# Editing a minibinder against a putative acetyltransferase

A lone tryptophan sits in a helix near the N-terminus of the target, a putative acetyltransferase from Gammaproteobacteria. Its large aromatic ring is the landmark of a site built from both helices and strands.

Target sequence, possibly one domain of the protein: MAAETLPWSSNHLASAGLAALEDGQVVGGLAAYALRKFEQERSEIYIYDLAVSVEHRRKGIATSLIQELQTIGADCGAYVIFVQADTGPEDEAAIALYSKLGIRENVLHFDIPVRGRDGCGQ

Starting binder, 86 residues: RTLLLRFNIPPLLEPGEPIYIRIIDLDTGITYDATVYDLDPDFNADDAEIEIESEEGSEEEKEAVREALRGALRAFAPELQALFFN

This is the structural model for those sequences.
Amino acid sequence: MAAETLPWSSNHLASAGLAALEDGQVVGGLAAYALRKFEQERSEIYIYDLAVSVEHRRKGIATSLIQELQTIGADCGAYVIFVQADTGPEDEAAIALYSKLGIRENVLHFDIPVRGRDGCGQ
Amino acid sequence: RTLLLRFNIPPLLEPGEPIYIRIIDLDTGITYDATVYDLDPDFNADDAEIEIESEEGSEEEKEAVREALRGALRAFAPELQALFFN
């Protein structure tokens, strides 16, 4: 008797983690959040972290991780997955991957400090 | 063997609540549902109780998946702690 109503079903997704293992070794991973919007009754998925080990890059692991996230998104009613990339030289591979899989947009990123707590509790 | 692990993380995870992970063996298509118990902010993969269920996987395959998941939890403990417990 399989448990078909697990808490992580499409109606309860708050975040998703994906890991790729090769021969018992973790070779890549992805962490994402579901962001619900009241007025649209749809959700967006934000990729928070995506990494593949250096020795396993260019083998399609990151693509496989994102493709599985696309399946999760379809199952839970998300209509878009978005991700942000840093712009340093070491980020060129990630930018190339995202450009192949999606549509690049120009947006500004701002860090707004938490009041009265800089450095505290970190 | 290439396994894909799917984590469903609620917005606020209380200490002691189980984590549910779907595992997909990308070579065979067999899926497994893992439940990881007794997680806390000092998460320790070696002490984690892991239950594996599958409609298609043999007991030998489930044990291999359990040990692979334990290895993944051990290897990614800092990243997982950041995801699960902020």

All structures and binding effects described here came from computational prediction, not from laboratory measurement. Each step made one change to the parent, meaning the best design up to that point. The starting binder could not be placed on the target with confidence.

## Step 1: L83I

With L83I made, predicted recognition of the target continued essentially unaltered. The change moved a side-chain branch in the binder's helix while preserving size and hydrophobicity. Neither version settled into a reliable pose, so no contacts could be compared, and the parent was retained.

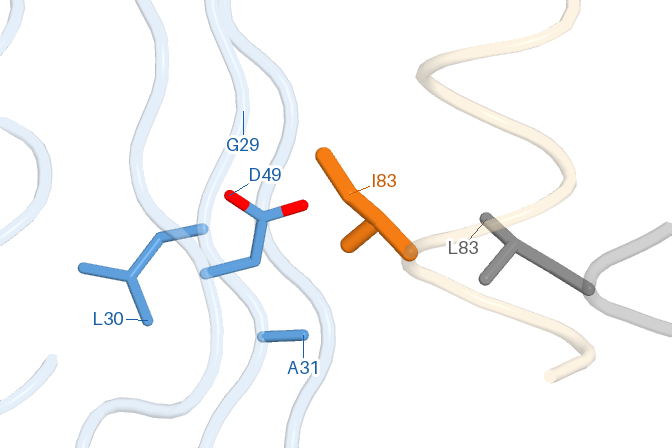
L83I near target G29, L30, A31 and D49, with the old binder laid onto the new pose, the old side chain gray, the new one orange and target residues blue. The close-ups each come from a single predicted structure, whose polar contacts are dashed; the text follows the consensus of the predictions, so the two can differ.

## Step 2: R1Q

With the parent as the baseline, R1Q raised predicted affinity. Replacing the positively charged N-terminal arginine with neutral glutamine gave a credible pose, in which Q1 hydrogen-bonded to target D23, including a backbone-to-backbone bond. Because Q1 bonded through its main chain, the contacts did not explain the preference for glutamine. This design became the parent.

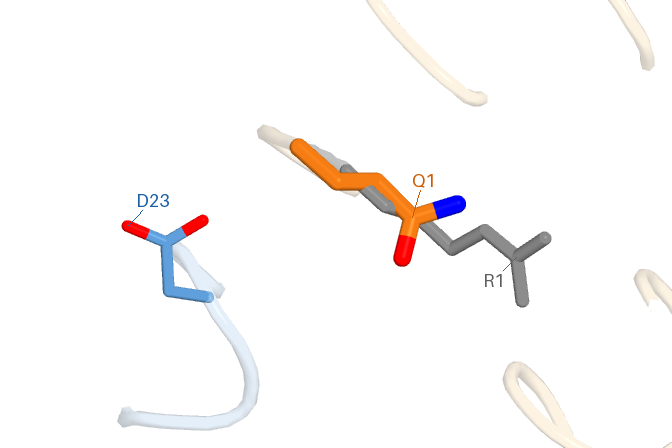
R1Q beside target D23.

## Step 3: N8L

The modelled outcome of N8L was no real change in binding. In the loop after the binder's first strand, asparagine had only grazed target S15, whereas leucine rested against target L13 and I72. Meanwhile, binder F76 lost contact with target A19, which may have offset the new hydrophobic packing. The change was not kept.

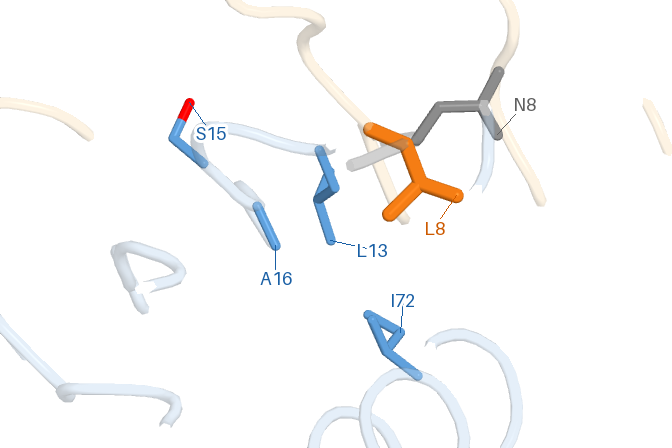
N8L with target L13, S15, A16 and I72.

## Step 4: L4M

Computed against the parent, L4M was flat for binding. At this position in the first strand, leucine and methionine both lay against S64, L65 and E68 of a target helix, suggesting that the flexible methionine simply filled the same space. A new backbone hydrogen bond between binder I9 and target S15 brought no evident benefit, and leucine stayed.

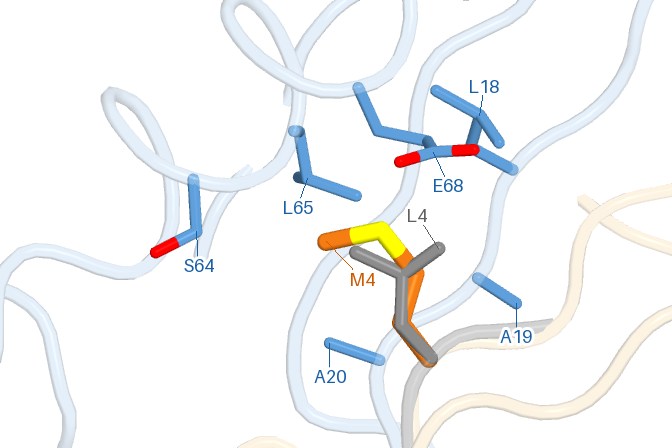
L4M with target L18, A19, A20, S64, L65 and E68.

## Step 5: L3Y

L3Y left the binder's predicted hold on the target as it was. Both residues made a backbone hydrogen bond with target L21, and tyrosine also leaned against that leucine. Main-chain pairing is open to most side chains and probably mattered more here than the added contact. The parent stood.

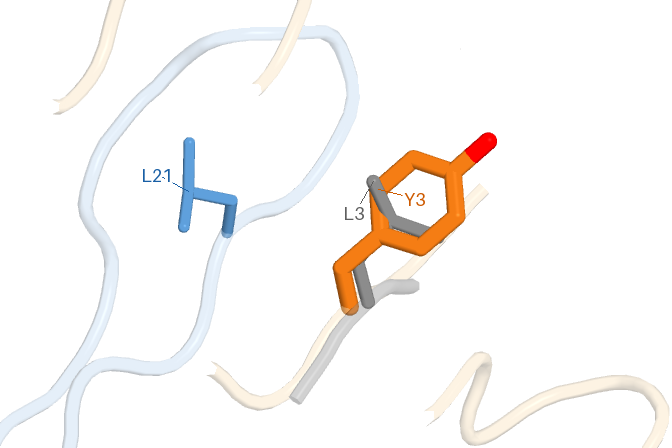
L3Y beside target L21.

## Step 6: A68M

Judged against the parent, A68M conferred diminished binding in the model. This alanine in the binder's helix had lightly brushed target L21 and G24, and with methionine the pose became uncertain. The longer side chain probably lacked room where the helix approached the target. The change was discarded.

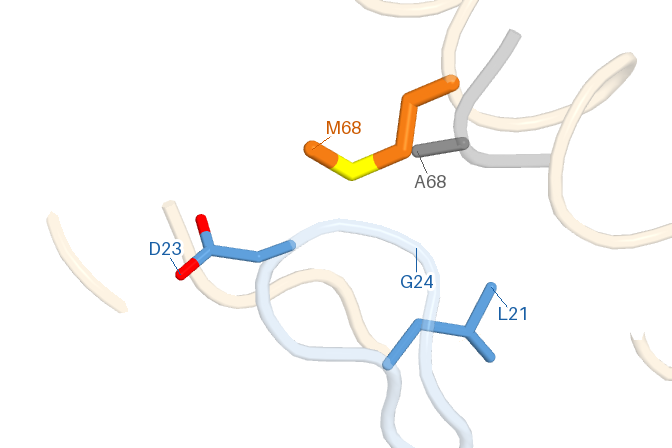
A68M with target L21, D23 and G24.

## Step 7: A72L

When A72L was made, predicted recognition deteriorated. One helical turn beyond position 68, binder A72 had nestled against target L21, but the leucine variant had no dependable pose. A methyl group apparently suited this gap, and extra hydrophobic bulk may have held the surfaces apart. Alanine was retained.

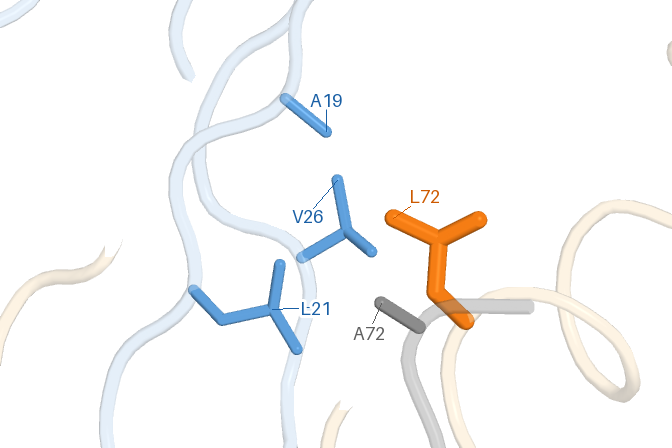
A72L with target A19, L21 and V26.

## Step 8: P11A

Relative to the parent, P11A kept predicted affinity at baseline. The binder's loop proline had rested on target N11, while alanine only skimmed target H12. Neither the proline's rigidity nor its contact seemed essential, though the change earned no place in the parent.

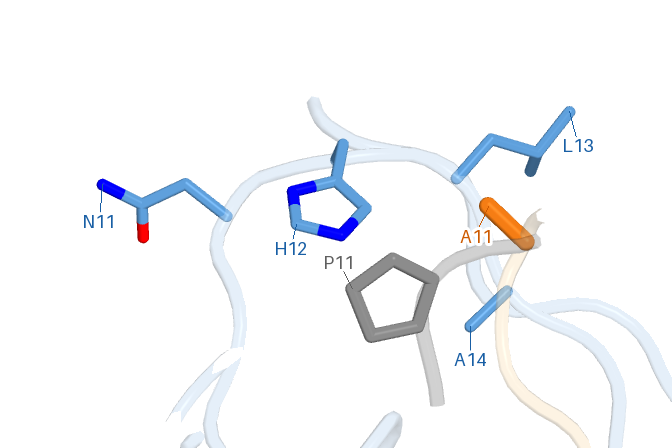
P11A with target N11, H12, L13 and A14.

## Step 9: N86Q

N86Q produced no real change in computed binding. It lengthened the binder's C-terminal amide side chain, which had no persistent target contact in either form. Elsewhere, binder I9 gained a backbone hydrogen bond with target S15, and binder Y20 met the target's tryptophan, W8. These additions brought no clear advantage, and the parent remained.

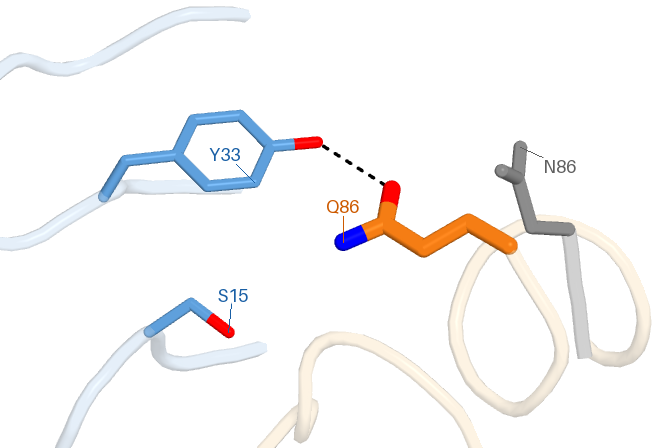
N86Q near target S15 and Y33, with the old binder laid onto the new pose.

## Step 10: I9S

The computed comparison of I9S with the parent came out flat for binding. Isoleucine in this binder loop had made glancing contact with target A14, S15 and A16; the small, polar serine grazed target S15 and Y33. The binder also adopted a different pose, so the tie said little about local side-chain preference. Isoleucine stayed.

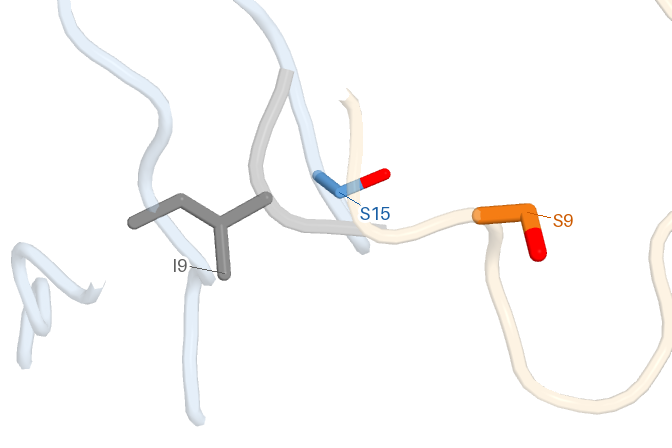
I9S near target S15, with the old binder laid onto the new pose.

## Step 11: F76L

F76L left the modelled hold on the target tighter. Phenylalanine in the binder's helix had lain against target A19 and V26, whereas leucine kept only the V26 contact. A smaller hydrophobic residue may have let the helix seat more comfortably, in keeping with the poor tolerance for bulk at binder positions 68 and 72. The change joined R1Q in the new parent.

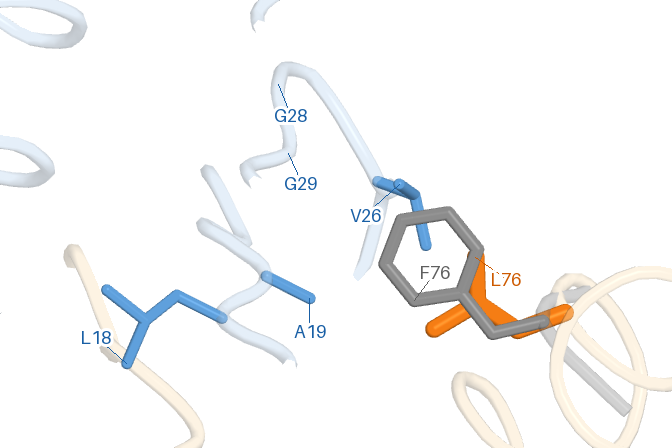
F76L with target L18, A19, V26, G28 and G29.

## Step 12: L4I

Measured against the parent in the model, L4I conferred improved binding. Leucine in the current parent touched target L65 and E68; isoleucine kept those contacts and added target A20, while binder L3 came to rest on target L21. Isoleucine branches at its β-carbon and favors strand conformations, which may explain why it helped where methionine had not. It was carried forward.

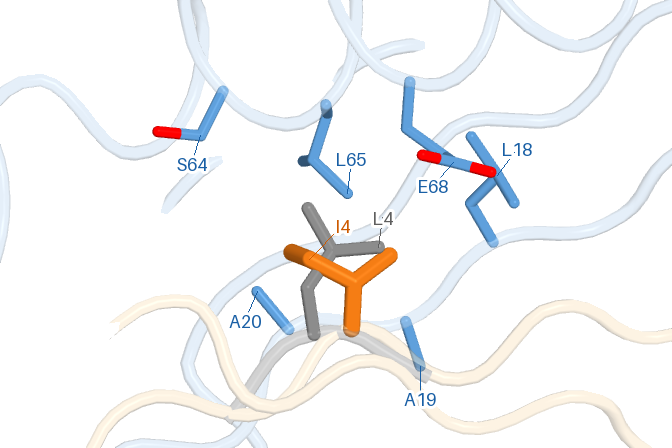
L4I with target L18, A19, A20, S64, L65 and E68.

## Step 13: L12I

Once L12I was made, recognition was predicted to continue much as before. This time the leucine-to-isoleucine swap fell in a binder loop, where neither residue engaged the target consistently. The new branching presumably had no surface to complement, and the change was dropped.

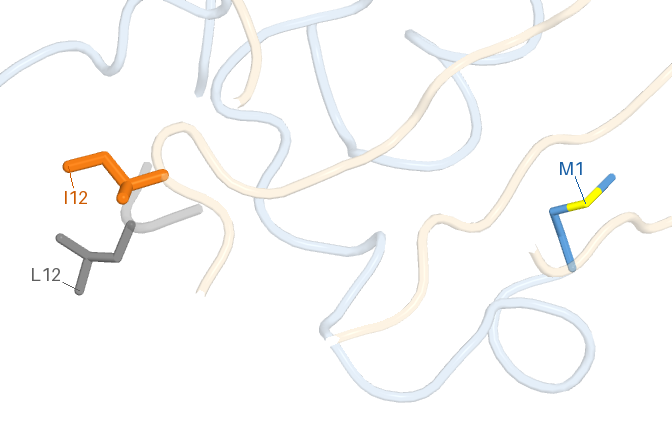
L12I near target M1.

## Step 14: F7Y

Taking the parent as the baseline, F7Y lowered predicted affinity sharply. In the binder's first strand, F7 had covered target G17 and hydrogen-bonded to it backbone to backbone; tyrosine held no lasting contact. The pose shifted, costing binder Q1 its backbone bond to target D23, T2 its hydrogen bond to target E22, and L3 its packing against target L21.

Glycine has no side chain, so a ring can lie close over it. Tyrosine's added hydroxyl probably found no room or no polar partner in that snug arrangement. Phenylalanine was retained.

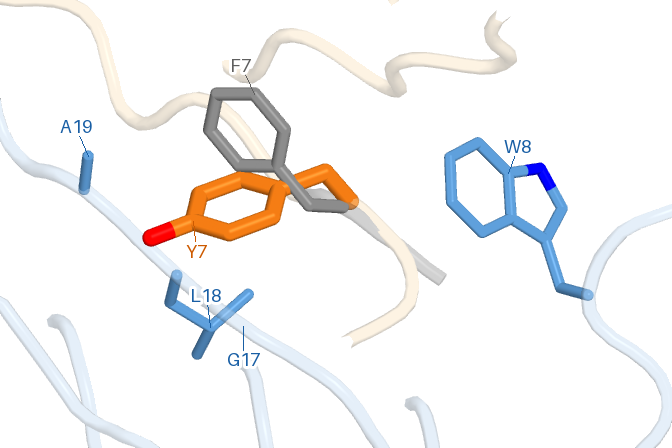
F7Y with target W8, G17, L18 and A19.

## Step 15: L13Y

The predicted outcome of L13Y was a large gain in binding. Yet neither leucine nor tyrosine at this binder loop position made sustained contact with the target, and binder I4 even lost its contact with target L65. The contacts did not explain the gain, although an effect on the binder's own loop conformation was conceivable. This design became the parent.

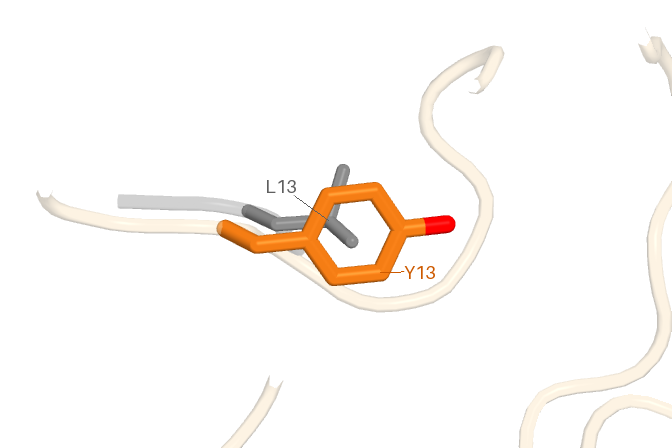
L13Y, with no target residue close enough to be drawn.

## Step 16: L5A

Computed against the parent, L5A was negative for binding. Alanine preserved the first strand's backbone hydrogen bond with target A19 but gave up leucine's packing against target L21. Binder I4 regained target L65, while binder I24 lost target E68. Backbone pairing alone appeared insufficient at this position, and leucine stayed.

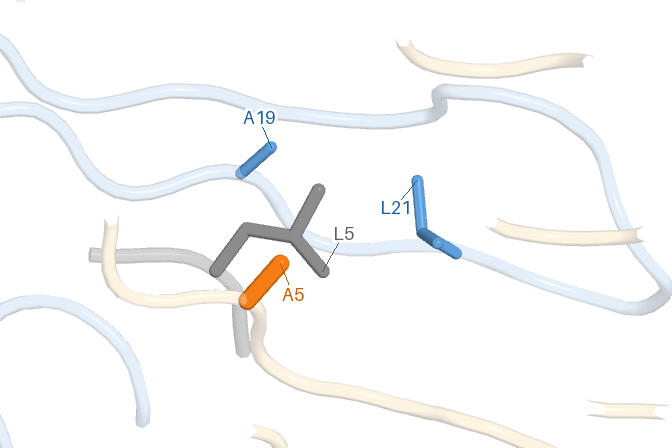
L5A with target A19 and L21.

## The final design

The best design was that of step 15, carrying R1Q, L4I, L13Y and F76L. Its predicted binding was far better than that of the starting binder, and its interface was modelled with confidence.

Final binder: QTLILRFNIPPLYEPGEPIYIRIIDLDTGITYDATVYDLDPDFNADDAEIEIESEEGSEEEKEAVREALRGALRALAPELQALFFN

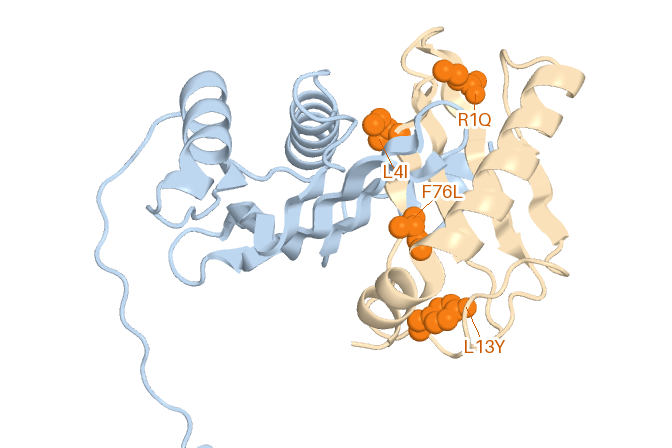
The whole final complex, with the target pale blue, the binder pale orange and the side chains that differ from the start as orange spheres.

## What the target wants from a binder

The predictions favored a binder strand running alongside a target strand, with Q1, L3, L5 and F7 pairing through the backbone with target D23, L21, A19 and G17, respectively. Binder T2 added a hydrogen bond to target E22. Along this stretch, the preferred side chains were glutamine over arginine at position 1, β-branched isoleucine at 4, leucine over alanine at 5, and phenylalanine at 7. Position 3 accepted either leucine or tyrosine.

Target L21 was a hydrophobic hub, met by binder L3, L5 and A72. The binder's helix fared best with alanine at 68 and 72, and with leucine at 76 against target V26. Around this core, binder R6 lay against target L18 and I72, I4 and I24 against target E68, and N8 and Y20 against target W8. Tyrosine at binder position 13 was strongly favored, for reasons the contacts left open.

The predictions argued against adding a hydroxyl to the ring over target G17, trimming the binder's L5, or crowding the helix face beside target L21 with larger side chains.